# Antibody Fv variants against bacterial S-adenosylmethionine decarboxylase

The target is bacterial S-adenosylmethionine decarboxylase: MPYKRIVIDGVRHYGKHVILTASGCNAALLEKVKIADFCRDMVKRIDMVAFGEPFVERFGDGDEVGISAVQLIQTSAITIHTNDEARDMYLDVFSCKDFEADAVVQAVKDWFAPAGIESQTLLRK

The starting Fv, with its heavy chain (HC) and light chain (LC) each numbered sequentially: VH: EVQLVESGGGLVQPGGSLRLSCAASGFQFRSFYMNWVRQAPGKGLEWVGEIRSKSRSYTTHYAESVKGRFTISRDDSKNSLYLQMNSLKTEDTAVYYCARQFWLIIFNDPPIYDIDPWGQGTTVTVSS VL: DIVMTQTPLSLSVTPGQPASISCKSSQSLLRSDGFSYVNWVLQKPGQSPQRLIYEVSYRASGVPDRFSGSGSGTDFTLKISRVEAEDVGVYYCMQGIGPPTFGQGTKLEIK

Backbone model:
Amino acid sequence: MPYKRIVIDGVRHYGKHVILTASGCNAALLEKVKIADFCRDMVKRIDMVAFGEPFVERFGDGDEVGISAVQLIQTSAITIHTNDEARDMYLDVFSCKDFEADAVVQAVKDWFAPAGIESQTLLRK
Amino acid sequence: EVQLVESGGGLVQPGGSLRLSCAASGFQFRSFYMNWVRQAPGKGLEWVGEIRSKSRSYTTHYAESVKGRFTISRDDSKNSLYLQMNSLKTEDTAVYYCARQFWLIIFNDPPIYDIDPWGQGTTVTVSS
Amino acid sequence: DIVMTQTPLSLSVTPGQPASISCKSSQSLLRSDGFSYVNWVLQKPGQSPQRLIYEVSYRASGVPDRFSGSGSGTDFTLKISRVEAEDVGVYYCMQGIGPPTFGQGTKLEIK
């Protein structure tokens, strides 16, 4: 499987998937421009190439109001969903090229100064 | 600007009680874990205990040296952290710091402690 | 309890010269993610502690790049490439994988 380029302990994987929840983020989380700029910075930190601009929109009403974002990268994606009231961020970074999960954690800390992060990393066969 | 301001320190006799307060501002207090750390005169830093956020049911943990005598509580509506100290001993004499904790949980492992910032401290003196 | 042992306990350094502080833990600080979680904290004279380094090697905001941290497992080091007068104080290492424990402190003074 030549397209499966991530090799861990002799096993080929298609991709690495970081699943991250950040809690108690600062007010930058409420701004579409900040979310867009975060996407651009994340692509650089994980040493990827963006495919187009980040798509960022507000959704929801009441206690569900937040921002959703998608940044395509070659050949993968970053997705974000937030909640304004809770100041929670739900981030997925999926890439077929290897990257450091800690780079994702540090980027979230730098941009949004969360109270805490729950994270896990999955290898996709 | 993130600020933590402790108050309530003073002179108390052995066996007495004292309640410390910490006023927090500049961040979303309710989402953070909070800690008390103390420093005896001329000595190093000693962790006293923690209280977690509402999402973690306000769970508390204490250093063995204070367990059963000290109680940590918080009031998220007032952005305030408290330390109730009972049955005080001379070895409890210290500057008491309020400190904020960033928490990191990987694969449901216990939280990682990353403590920043620290308050200015309040002095507790336990003597006859 | 995880014991953190600092050496040396005191340093006297000529301005402009490097300084190095060692911190050893009584057990491995590696977590399942392959990282160690050690902070370095500076307490300047008459001040409260302030975080310098987190997660072994990341500088806190506003910390000059002459400060660097390194290590893994049980052995950790804080280096100051060129000591300045404002660097005086007591340096503590702290493990963060469980309830925090601190090293004894290293007092840095200017010659």

All structures and binding outcomes here are computed predictions, and none has been measured.

## HC CDR1 and the LC framework

Round 1 makes HC R30F in the starting design, the first reference. HC R30 hydrogen-bonds to the backbone of E85, in a target loop. With this mutation, the complex is predicted to form far less readily. The variant has no reliable modelled placement, so its contacts are unknown. A phenyl ring cannot donate a hydrogen bond, which may account for part of the loss. The reference is unchanged.

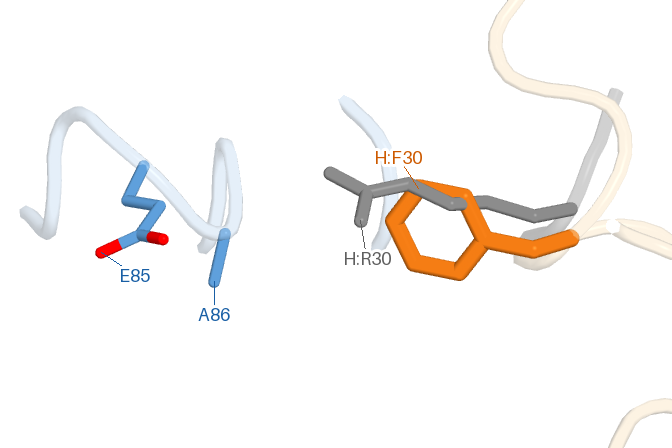
HC R30F near target E85 and A86, with the old side chain in gray, the new one in orange and target residues in blue. The close-ups each come from a single predicted structure, whose polar contacts are dashed; the text counts only contacts that most of the models share.

Round 2 tests LC Y54N, at a framework tyrosine that hydrogen-bonds to Q106 on a target helix. The mutation is predicted to be roughly neutral for binding and is not kept. The shorter asparagine only grazes target Q106 and K109. The bond appears dispensable, perhaps because LC E55 also offers one to target Q106.

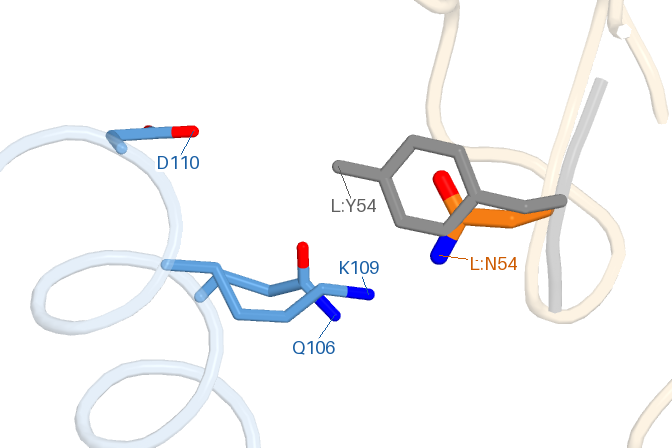
LC Y54N near target Q106, K109 and D110.

## HC CDR3 and the surrounding loops

Round 3 combines HC W103R + LC Y58T. HC W103 lies against target S23 and the strand from A115 to E118, pairing its backbone with A115 and I117. LC Y58 hydrogen-bonds to target D102 and rests against Q106. The predicted interaction suffers greatly, and neither mutation is kept. No dependable bound structure emerges. Removing aromatic surface from both the strand and the helix is a plausible cause, but the two effects cannot be separated.

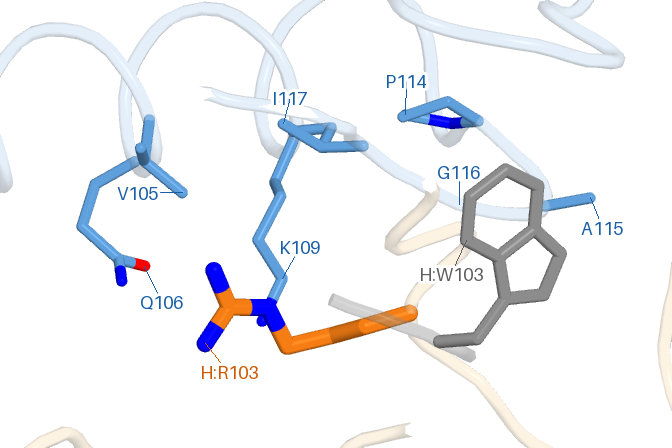
HC W103R, overlaid on the reference pose, with target V105, Q106, K109 and P114 through I117.

Round 4 pairs HC R30N + HC R56Y. The first arginine bonds to the backbone of target E85, and the second, in CDR2, forms a salt bridge with target E118. The complex is expected to form far less readily, so the reference stands. The modelled pose is too uncertain to interpret. Both variants lacking HC R30 fare badly, which suggests that its long, charged side chain matters, although HC R56Y may contribute here.

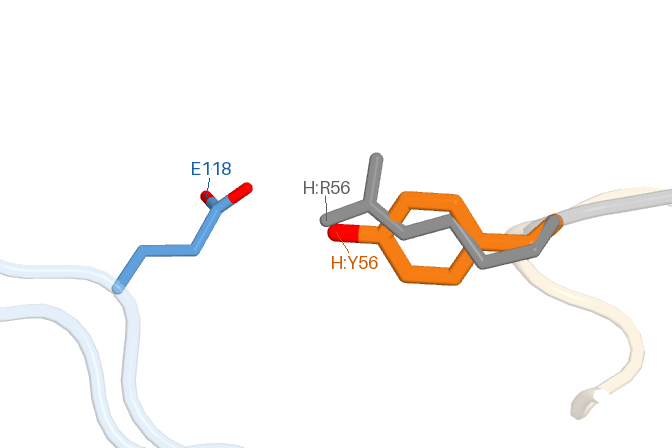
HC R56Y, overlaid on the reference pose, with target E118.

## HC CDR3 along the target strand

Round 5 makes HC I105K. The isoleucine pairs its backbone with target I117 and S119 and lies against E118. This mutation is predicted to be beneficial for binding, and the variant becomes the reference. Lysine keeps the same contacts, while HC R56 loses its salt bridge to target E118 and HC W103 loses an additional hydrogen bond to the backbone of target A115. A positive side chain may suit the acidic neighbor better, but it forms no modelled salt bridge, and the contacts alone do not explain the gain.

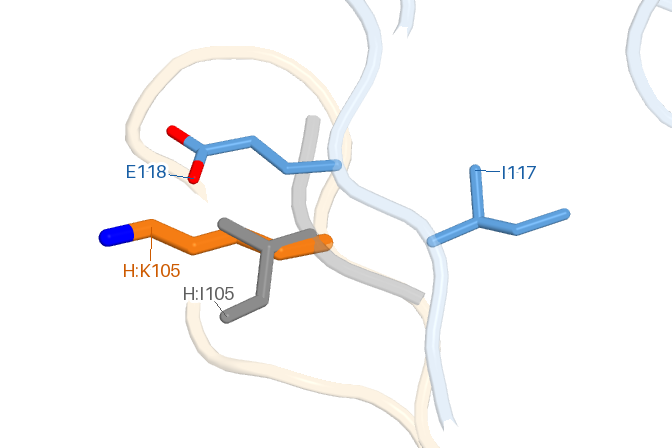
HC I105K beside target I117 and E118.

Round 6 tests HC F107N. The phenylalanine pairs its backbone with target S119 and leans on Q120 and T121. The predicted interaction benefits greatly, and the mutation joins HC I105K in the reference. Asparagine preserves the pairing and adds a hydrogen bond to the backbone of target T121. This polar stretch of strand probably suits a small amide better than a hydrophobic ring.

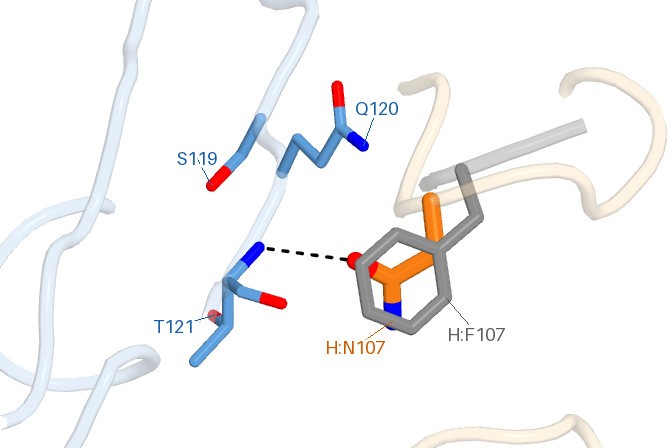
HC F107N beside target S119, Q120 and T121.

Round 7 makes HC N107S, replacing the asparagine that bonds to target S119 and T121. With serine, the complex is predicted to form less readily, so asparagine stays. The backbone pairing with target S119 survives, but the bond to T121 disappears, and a new contact between HC W103 and target A115 does not compensate. Polarity alone seems insufficient, with serine probably too short to reach.

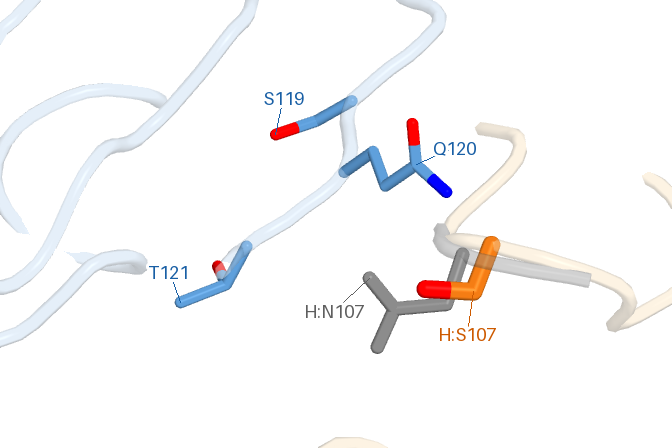
HC N107S beside target S119, Q120 and T121.

Round 8 tries HC L104I, where leucine rests against target I117. The mutation is predicted to be about neutral for binding, and leucine is retained. Isoleucine touches both target I117 and K109, while HC F102 loses contact with target K109, P114 and G116. The gain and losses may roughly cancel.

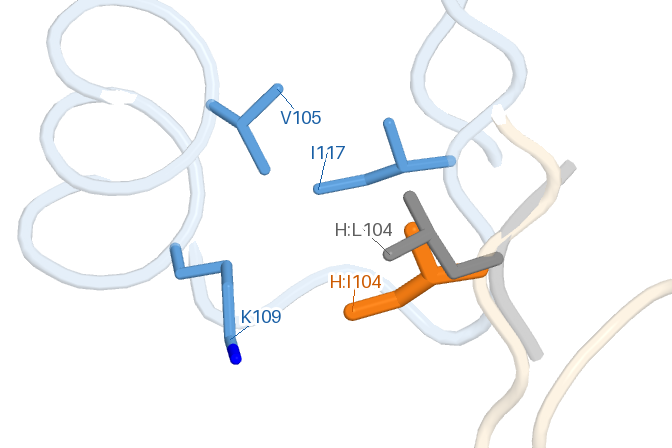
HC L104I among target V105, K109 and I117.

## HC CDR3 and the LC loops at the strand and helix

Round 9 combines HC L104S + LC F35K. The leucine contacts target I117, and the phenylalanine, in LC CDR1, sits against D102 on the target helix. The modelled interaction suffers severely, and the pair is set aside. Serine hardly reaches target I117, whereas lysine keeps contact with D102 and adds a salt bridge to it. Lost hydrophobic packing at HC 104 is the likelier cause, though this round does not isolate it.

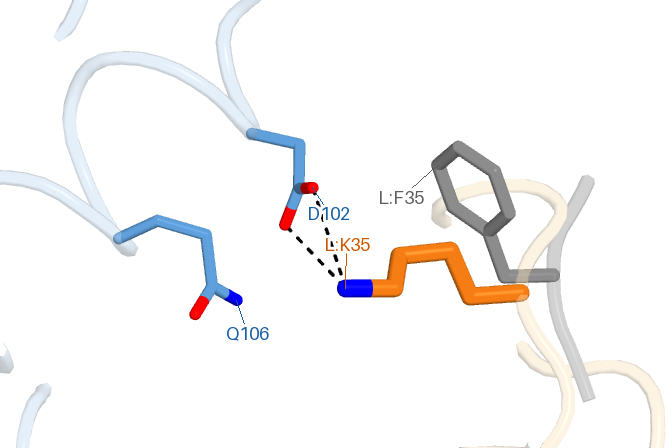
LC F35K near target D102 and Q106.

Round 10 tests HC W103L. In the current reference, the tryptophan pairs its backbone with target A115 and I117 and covers G116, I117 and E118. The complex is predicted to form less readily, so tryptophan stays. Leucine holds the backbone bonds but loses the packing. Target G116 has no side chain, which likely leaves a flat patch that a broad ring covers better.

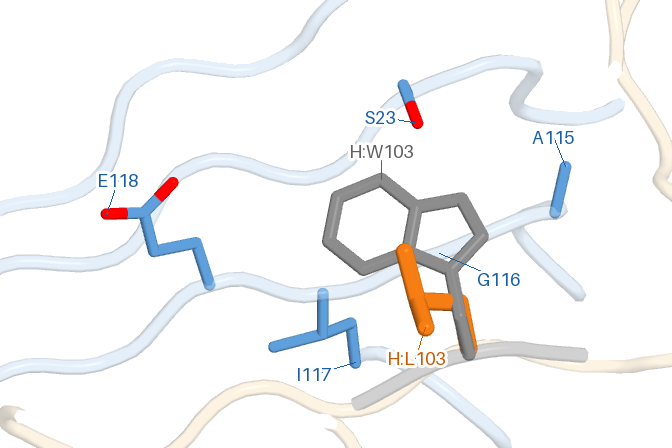
HC W103L near target S23 and A115 through E118.

Round 11 pairs LC F35K + LC P100I. The phenylalanine touches target D102, while the proline, in LC CDR3, has no persistent contact with the target. Together the mutations are predicted to be beneficial for binding, and both enter the reference. Lysine again forms a salt bridge with target D102, and isoleucine makes no lasting contact. Charge pairing is the simplest explanation, but an indirect effect of removing the proline remains possible. The result also strengthens the suspicion that HC L104S drives the loss in round 9.

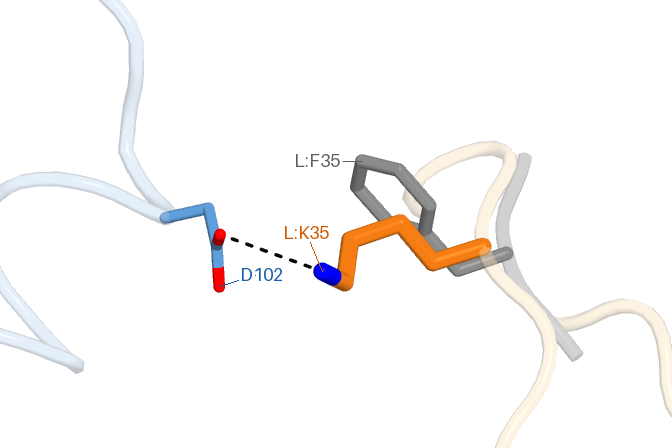
LC F35K beside target D102.

Round 12 makes HC L104Y at the leucine that contacts target I117. The predicted interaction suffers, and the reference holds. Tyrosine reaches target V105 as well as I117, while HC F102 loses contact with target K109, P114 and G116. Those same losses accompany the neutral HC L104I, so they cannot be the whole explanation. The site may prefer a medium aliphatic side chain to a bulky ring with a polar tip.

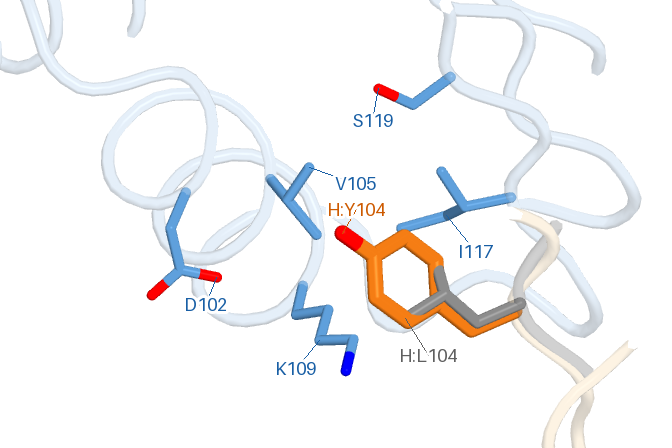
HC L104Y among target D102, V105, K109, I117 and S119.

Round 13 combines HC N107T + LC E55L. The asparagine bonds to the backbone of target S119 and T121. The glutamate, in LC CDR2, lies near the like-charged target D102, hydrogen-bonds to Q106 and forms a salt bridge with K109. The complex is expected to form less readily, and neither mutation is kept.

Threonine retains only the pairing with target S119, and leucine merely brushes target V105. Target K109 gains a salt bridge with HC D114 but also sits near the positive LC R51. The lost polar bonds probably outweigh any relief of repulsion at target D102, though either mutation could be responsible.

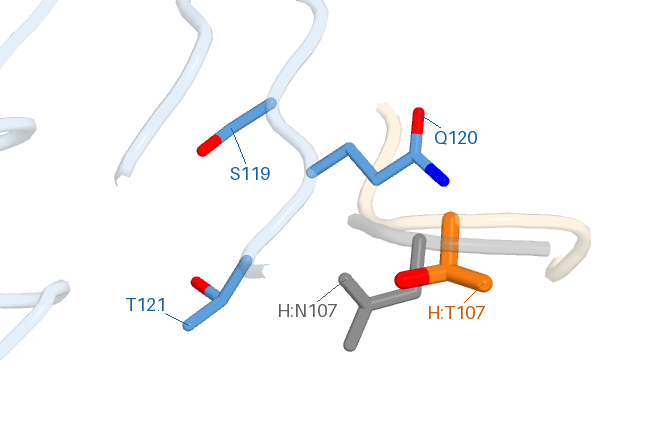
HC N107T beside target S119, Q120 and T121.

Round 14 tests LC Y58H, at the tyrosine that hydrogen-bonds to target D102 and lies against Q106. Predicted binding is essentially unaffected, and tyrosine remains. Histidine makes only glancing contact with both residues, which suggests that these interactions contribute little in this reference.

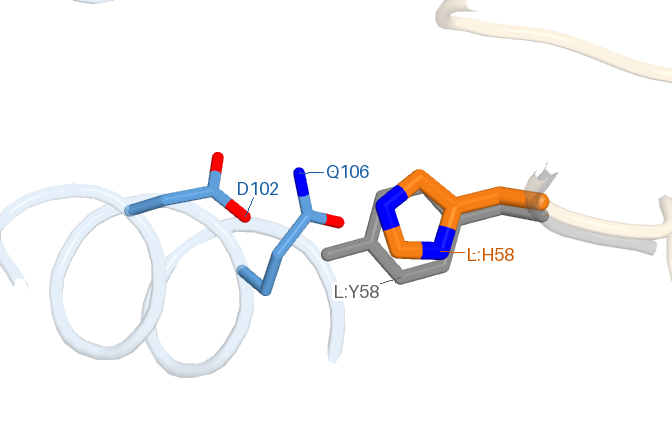
LC Y58H near target D102 and Q106.

## The whole interface

The best design of the series carries HC I105K + HC F107N + LC F35K + LC P100I. Its interface is modelled with confidence, and its predicted binding is far better than that of the start.

Its sequence is: VH: EVQLVESGGGLVQPGGSLRLSCAASGFQFRSFYMNWVRQAPGKGLEWVGEIRSKSRSYTTHYAESVKGRFTISRDDSKNSLYLQMNSLKTEDTAVYYCARQFWLKINNDPPIYDIDPWGQGTTVTVSS VL: DIVMTQTPLSLSVTPGQPASISCKSSQSLLRSDGKSYVNWVLQKPGQSPQRLIYEVSYRASGVPDRFSGSGSGTDFTLKISRVEAEDVGVYYCMQGIGPITFGQGTKLEIK

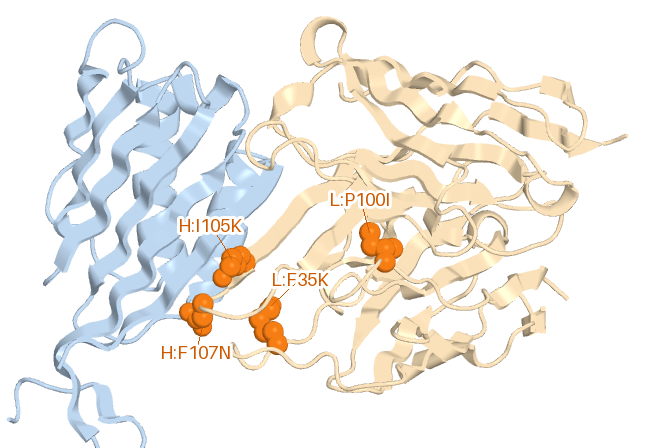
The final complex, with the target in pale blue, the binder in pale orange and side chains that differ from the start as orange spheres.

The predictions favor an HC CDR3 that pairs its backbone with the target strand at A115, I117 and S119, through HC 103, 105 and 107. Near the beginning of that strand they favor hydrophobic cover, with tryptophan at HC 103 and leucine or isoleucine at HC 104. HC F102 also packs broadly there, although it is never varied. Farther along, the preference turns polar: lysine at HC 105 beside target E118, and asparagine at HC 107 to reach the backbone of target T121.

At the edges, the evidence comes largely from paired mutations and is less certain. It favors lysine at LC 35 opposite target D102, and possibly glutamate at LC 55 by target Q106 and K109. Arginine is preferred at HC 30, next to the target's E85 loop. LC 54 and LC 58 each tolerate the smaller polar residue tested there alone.

The predictions argue against shrinking HC 103, placing tyrosine or probably serine at HC 104, using phenylalanine or serine at HC 107, and giving up HC R30. Keeping the backbone pairing is not enough in these models, because the side chains also have to match the target surface beside them.